The target is Protein MOTHER of FT and TF 1, from Mesangiospermae.

Target sequence: MAASVDPLVVGRVIGDVVDMFIPTLSVSVYFGSKHVTNGCDIKPSIAISPPKVAISGHSDELYTLVMTDPDAPSPSEPSMREWVHWIVVDIPGGTNPNRGKEILPYVGPRPPVGIHRFILVLFRQKAPLGLVDQPPTRANFNTRYFAGNLDLGLPVATVYFNSQKEPASKRR

Starting minibinder sequence: MSEYEYSRAYAMRLLSQVRGVLRELRAMSMSAEIRDEIDFYEKVERLIEKFLPDLRAAYLRSLQ

Predicted starting complex, target first:
Amino acid sequence: MAASVDPLVVGRVIGDVVDMFIPTLSVSVYFGSKHVTNGCDIKPSIAISPPKVAISGHSDELYTLVMTDPDAPSPSEPSMREWVHWIVVDIPGGTNPNRGKEILPYVGPRPPVGIHRFILVLFRQKAPLGLVDQPPTRANFNTRYFAGNLDLGLPVATVYFNSQKEPASKRR
Amino acid sequence: MSEYEYSRAYAMRLLSQVRGVLRELRAMSMSAEIRDEIDFYEKVERLIEKFLPDLRAAYLRSLQ
């Protein structure tokens, strides 16, 4: 098939989670020593703690990070689409989420059935957000609606990885 | 290259990729899986087609 197609289309991130956008922000994401690239596999066991996320941009600009799973509880029947894993606002450009305000604490991937996509979406803020209410539940989260309510516009970057339930350890 | 020119070029390149995939899928023997792929890629095609005039309109407003 067409191997040269953008991974965000192949992975159905554009369409399922976000609309068409122009990627203008450089983002690096690591779980430990594992560099997250679009469509890579990340085991839940290495993603228990939040990843290192570094963003480009000027220090006088602020960014919002959302990490979300559109495939919960399973990709064939994603009745909880989307399940939101992490929300951090007010991240200064050129820094990382530790410098922002964590609205929803990180919860690592724990897919119960099938291979799930986990998408990190970055938005450039128009102003400091400060106090943003937590969503009342992580299930049935709508990234588009969240972005619209906060006037975040379209994403400026996304990166996604795949994760699935690990088989019982054969050893350590 | 201006922000508008970069953005338009990026969107046009993506649209070309999507249309290429659709041509290939439409030439294949139909199955439930192929129909689902076509439906998805047609959705993405429409998203990009809507994005382009919205991008131009925003650019034109910025010139005021």
């Amino acid at each position: 098939m067409a191997a040269s197609v953008d991974p965000l289309v192949v992975g159905r991130v554009i369409g399922d989670v976000v609309d068409m956008f122009i990627p203008t922000l450089s983002v690096s994401v690591y779980f430990g020593s594992k560099h997250v690239t679009n469509g890579c596999d990340i085991k839940p066991s290495i993603a228990i703690s939040p990843p290192k996320v570094a963003i480009s941009g000027h220090s006088d600009e602020l960014y919002t990070l959302v990490m979300t799973d559109p495939d919960a509880p399973s990709p064939s029947e994603p009745s909880m689409r989307e399940w939101v894993h992490w929300i951090v606002v007010d991240i200064p450009g050129g820094t990382n989420p530790n410098r922002g305000k964590e609205i929803l604490p990180y919860v690592g991937p724990r897919p119960p059935v099938g291979i799930h996509r986990f998408i990190l979406v970055l938005f450039r803020q128009k102003a400091p957000l400060g106090l943003v209410d937590q969503p009342p539940t992580r299930a049935n989260f709508n990234t588009r609606y969240f972005a619209g309510n906060l006037d975040l516009g379209l994403p400026v970057a996304t990166v996604y990885f795949n994760s699935q339930k690990e088989p019982a350890s054969k050893r350590r | 290259m201006s922000e508008y020119e970069y953005s338009r070029a990026y969107a046009m390149r993506l649209l070309s990729q999507v249309r290429g995939v659709l041509r290939e899928l439409r030439a294949m023997s139909m199955s439930a899986e192929i129909r689902d792929e076509i439906d998805f890629y047609e959705k993405v095609e429409r998203l990009i087609e809507k994005f382009l005039p919205d991008l131009r309109a925003a650019y034109l407003r910025s010139l005021q």

Nothing here is measured; all structures and effects on binding are computed predictions.

## Round 1: S7→V/Y10→F

With S7→V/Y10→F, computed binding goes down sharply. In the starting binder's first helix, S7 rests against target I22, while Y10 hydrogen-bonds to target D6 and lies across M20, I22 and P23. The mutant cannot be placed reliably on the target. Losing the tyrosine hydroxyl may matter, but the two mutations are not separated.

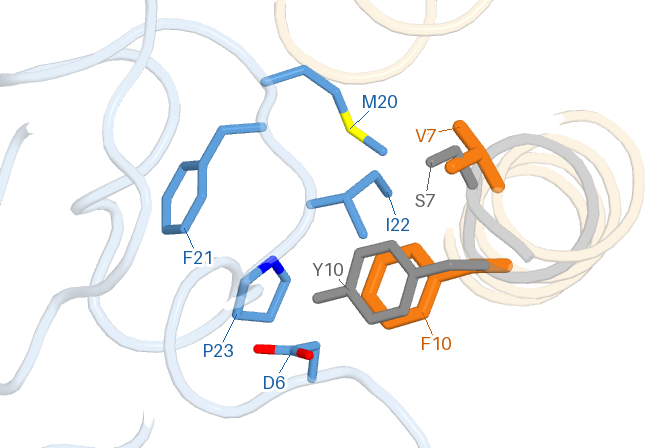
Binder S7→V/Y10→F, with old side chains in gray, new ones in orange, and target D6, M20, I22 and P23 in blue. Dashes in these pictures mark polar contacts in a single prediction; the description keeps to bonds found in a majority of the models.

## Round 2: V44→A

V44→A sends computed binding down. V44, in the binder's second helix, sits against target V9, whereas alanine makes no lasting contact. A lone methyl group is probably too short to reach this hydrophobic partner.

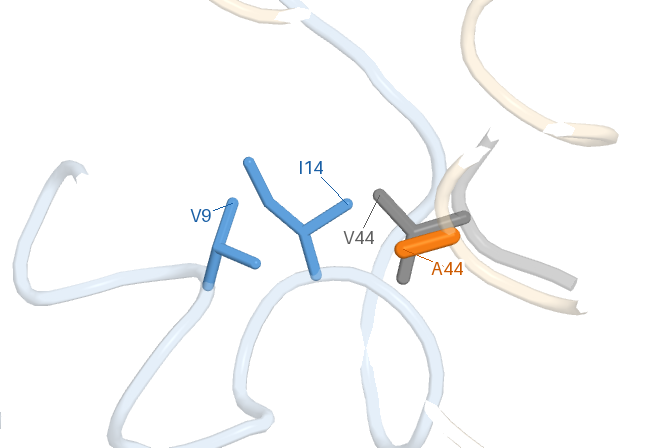
Binder V44→A beside target V9 and I14.

## Round 3: Y10→R

Y10→R takes computed binding far down. The binder's tyrosine serves both acidic D6 and the nonpolar M20, I22 and P23 on the target; with arginine, no dependable complex emerges. Arginine could in principle pair with the aspartate, but its flexible, charged chain probably replaces the ring poorly.

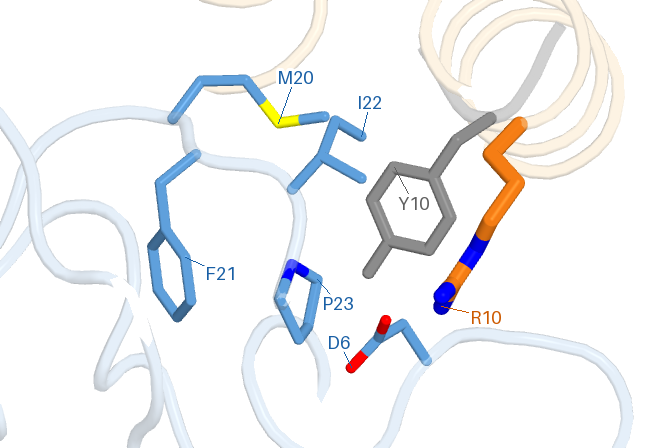
Binder Y10→R with target D6, M20, F21, I22 and P23.

## Round 4: E24→L/L47→H

After E24→L/L47→H, computed binding goes down. Binder position 24, in the first helix, touches target M1 either way. In the second helix, L47 grazes target I14, G15, D19 and M20, while histidine brushes only D19. Binder Y10 also loses target M20, and binder L14 loses target D6. The more polar histidine may unsettle this patch, though either mutation could be responsible.

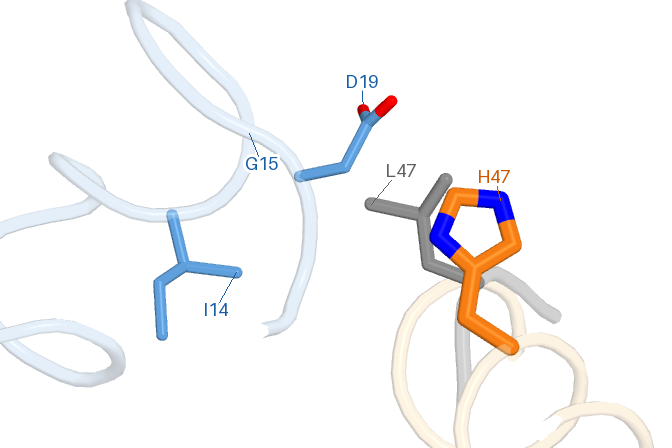
Binder L47→H near target I14, G15 and D19.

## Round 5: V18→Y/D36→E

V18→Y/D36→E drives computed binding steeply down. Beforehand, V18 in the binder's first helix just reaches target V9, and D36 in the second forms a salt bridge with target R12. The mutant's placement is uncertain. Tyrosine may crowd the interface, or the longer glutamate may misalign the charge pair.

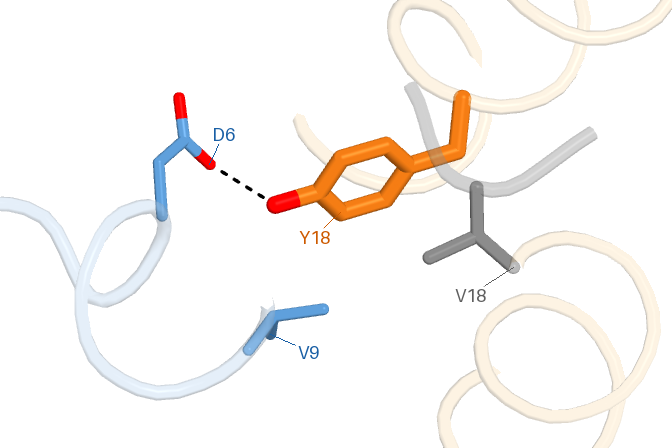
Binder V18→Y with target D6 and V9.

## Round 6: Y10→L/M28→Y

Under Y10→L/M28→Y, computed binding goes down. Leucine at binder position 10 keeps target I22 but gives up D6, M20 and P23. In the binder's loop, M28 skims target M1, and tyrosine finds no stable partner. Binder L14 and Q17 both lose their contacts with target D6. The missing ring at position 10 is a plausible cause, though it is not isolated.

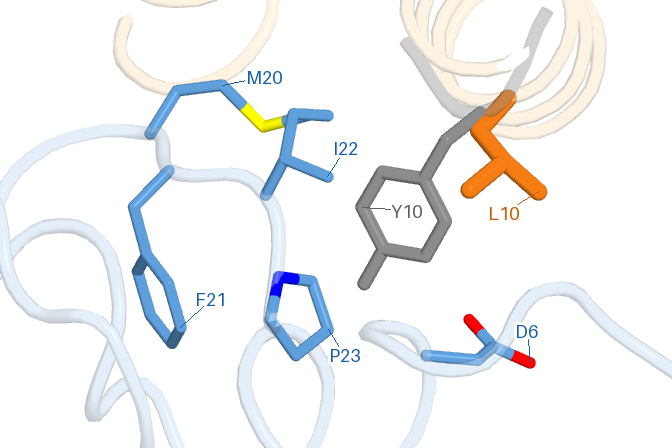
Binder Y10→L alongside target D6, M20, I22 and P23.

## Round 7: A11→F

A11→F brings computed binding down a long way. A11, in the binder's first helix, lightly touches target M20, and the phenylalanine variant has no trustworthy bound structure. The space here probably cannot hold a large ring.

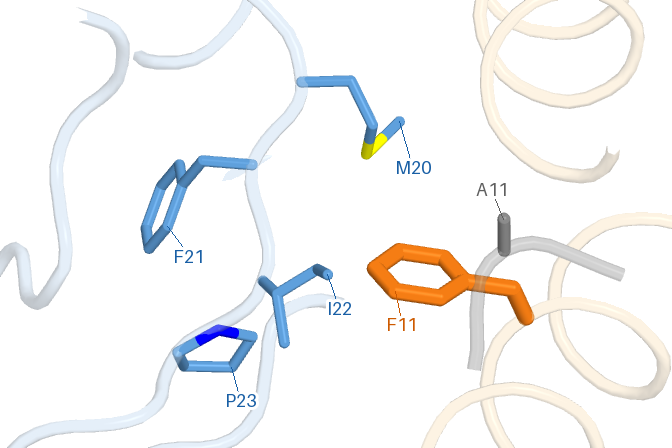
Binder A11→F near target M20, F21, I22 and P23.

## Round 8: F51→H

With F51→H, computed binding goes far down. F51, in the binder's second helix, nestles against target M20, I22 and L154. Histidine leaves the binding arrangement unresolved; its smaller, polar ring likely suits these nonpolar side chains poorly. The starting sequence remains the best design so far.

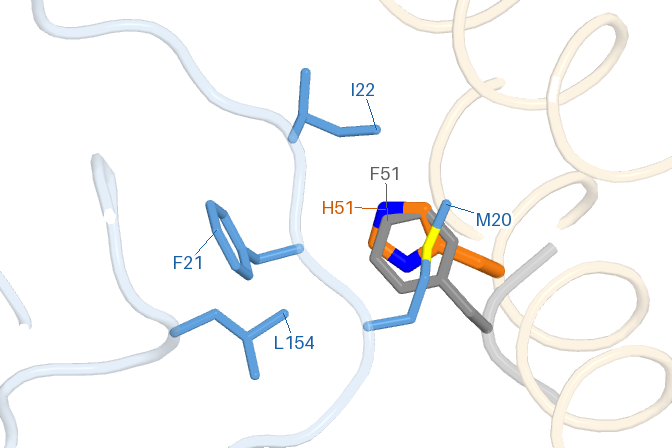
Binder F51→H with target M20, F21, I22 and L154.

## Round 9: I38→L

I38→L moves computed binding up. Neither residue at this site in the binder's second helix makes a persistent target contact, so contacts do not explain the gain. Leucine's greater preference for helices may help. L38 is carried forward in the best design so far.

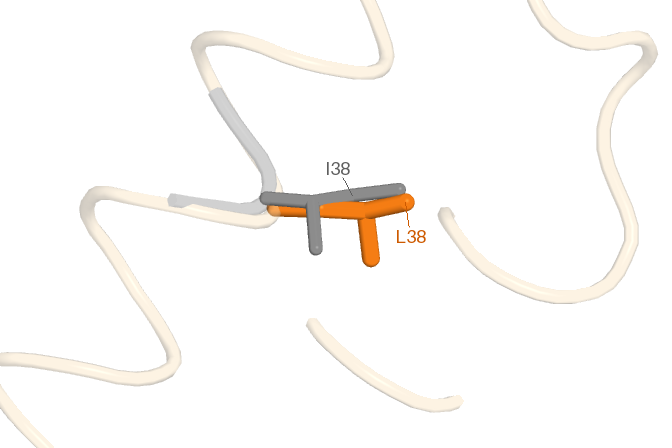
Binder I38→L, with no target residue close enough to be drawn.

## Round 10: S7→F

S7→F leaves computed binding about level. Phenylalanine keeps serine's contact with target I22 and adds T24, but binder Y6 loses its packing against target I22, and binder F40 loses target V9. These changes may cancel out. Position 7 appears to have room for bulk, but the mutation is not kept.

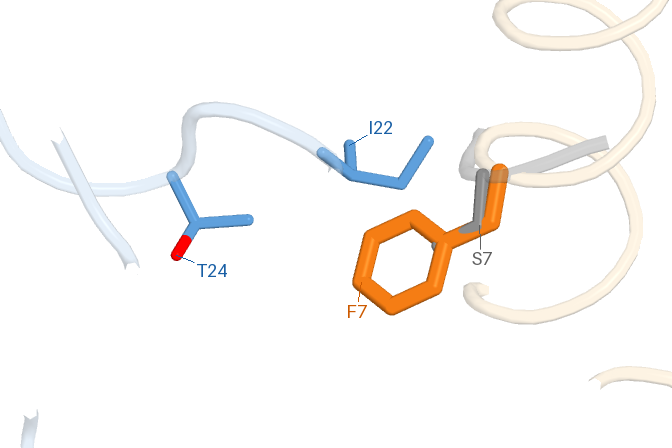
Binder S7→F beside target I22 and T24.

## Round 11: L14→Y

Following L14→Y, computed binding goes down heavily. L14, in the binder's first helix, fits against target D6 and M20, while the tyrosine variant cannot be positioned with confidence. A long, rigid aromatic side chain is probably more than this site accommodates.

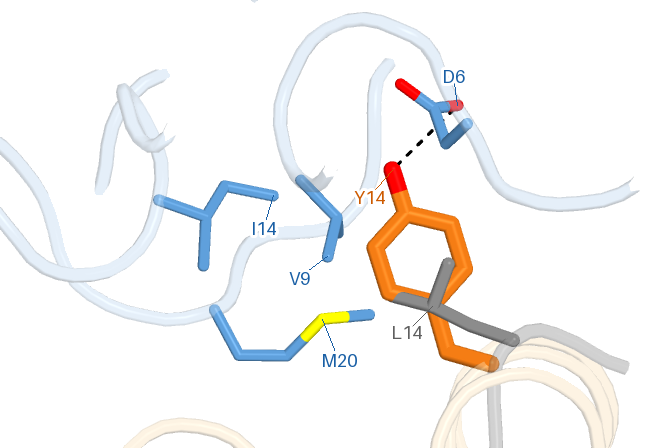
Binder L14→Y among target D6, V9, I14 and M20.

## Round 12: V21→I/F51→L

V21→I/F51→L pulls computed binding far down. V21, in the binder's first helix, grazes target M1 and V5, and isoleucine settles more firmly on V5. Binder L51 still meets target M20 and I22. However, binder Y10 loses target M20, and binder L14 and Q17 lose target D6. Removing the F51 ring may shift the wider interface, although the paired mutation leaves this unproven.

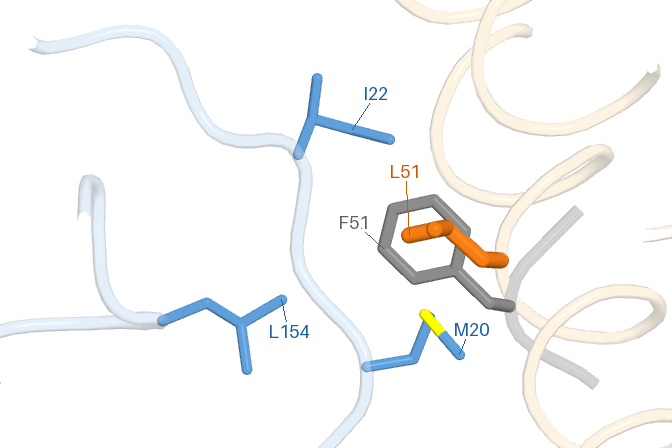
Binder F51→L with target M20, I22 and L154.

## Round 13: Y6→R

With Y6→R, computed binding goes up. Y6, in the binder's first helix, leans on target I22 and hydrogen-bonds to the backbone of P23. Arginine holds no regular target contact, and binder F40 loses target V9, so the contacts do not account for the improvement. Arginine may simply suit an exposed helical site. R6 joins L38 in the best design so far.

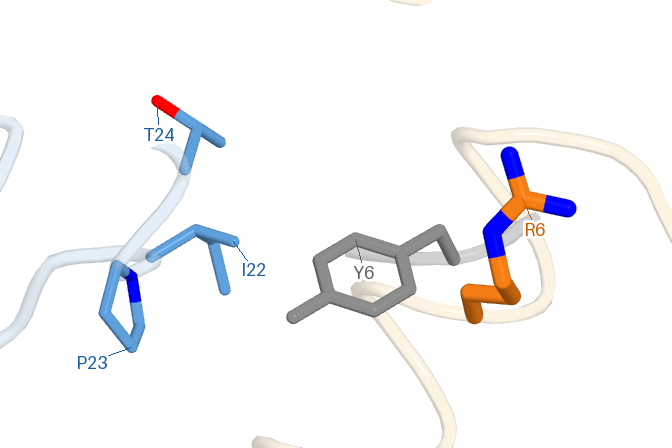
Binder Y6→R near target I22, P23 and T24.

## Round 14: F51→M

F51→M pushes computed binding sharply down. In the best design so far, binder F51 touches target M20, F21, I22 and L154; methionine retains only M20 and I22. Binder F40 regains target V9, but binder Y10 loses target M20 and binder L14 loses target D6. Hydrophobicity alone seems insufficient here, which suggests that the broad, flat ring matters.

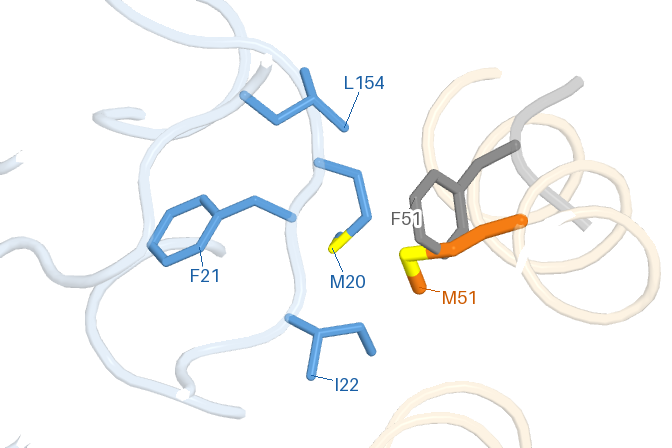
Binder F51→M alongside target M20, F21, I22 and L154.

## Round 15: K43→D

After K43→D, computed binding goes down by a wide margin. K43, in the binder's second helix, only brushes target G15, and aspartate makes no sustained contact. So small a loss hardly explains the result. Repulsion between the new negative charge and nearby target D16 is one possibility.

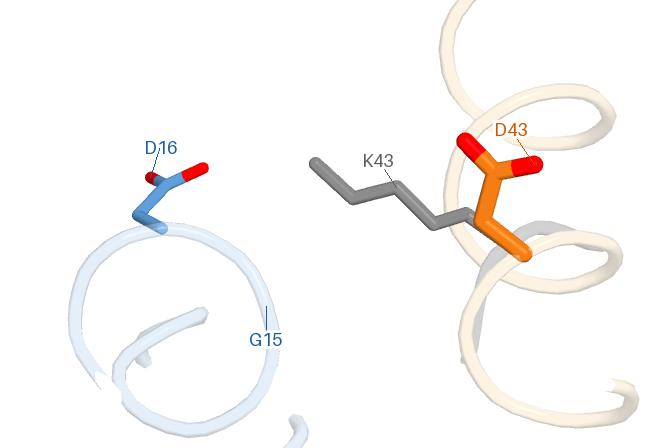
Binder K43→D beside target G15 and D16.

## Round 16: L14→I/P53→V

L14→I/P53→V sends computed binding up. Binder I14 meets target D6 and M20, as leucine does, and position 53 in the second helix has no consistent target contact before or after. The contacts therefore offer no explanation. Replacing proline may steady the helix by restoring a backbone hydrogen bond, or isoleucine may fit better. Neither is tested alone, and both mutations are kept.

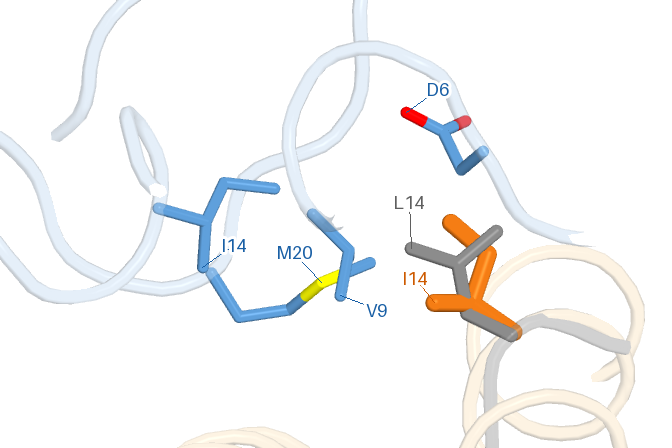
Binder L14→I among target D6, V9, I14 and M20.

## The final design

The best design overall carries Y6→R/L14→I/I38→L/P53→V. Its computed binding is far above that of the start, and its interface is predicted with confidence.

Final sequence: MSEYERSRAYAMRILSQVRGVLRELRAMSMSAEIRDELDFYEKVERLIEKFLVDLRAAYLRSLQ

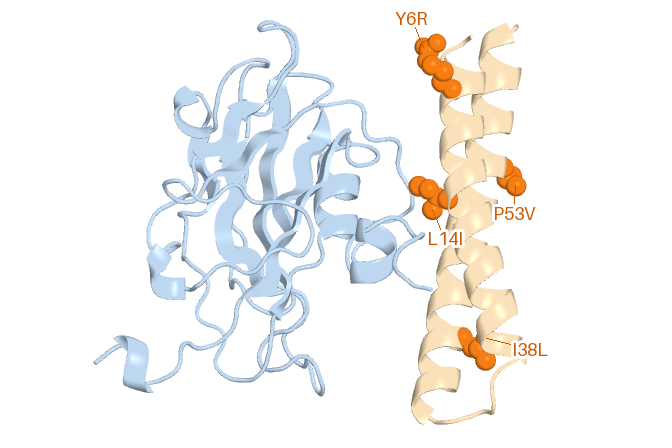
The whole final complex, with the target pale blue, the binder pale orange, and side chains that differ from the start as orange spheres.

## What this target wants from a binder

The predictions favor aromatic rings against the target's nonpolar loop residues: binder Y10 on target M20, I22 and P23, and binder F51 on target M20, I22 and L154. Every variant replacing either residue lowers computed binding. The hydrogen bond from binder Y10 to target D6 is absent from the final model, so its importance is uncertain.

Around these rings, the favored design uses medium-sized aliphatic side chains, with binder I14 on target D6 and M20, binder I48 on target M20, and binder V44 joining Y41 on target V9. Binder V21, E24 and L25 cover target M1. Among polar contacts, binder Q17 hydrogen-bonds to the backbone of target D6, while the acidic binder residues D36 and E37 form salt bridges with target R12, which binder F40 also flanks. These polar contacts are not tested individually.

The predictions argue against large rings at binder positions 11 and 14, alanine at 44, arginine at 10, histidine or methionine at 51, and aspartate in place of lysine at 43. Away from direct contact, they favor R6, L38 and, together with I14, valine instead of proline at 53, possibly because these residues support the helices that present the interface.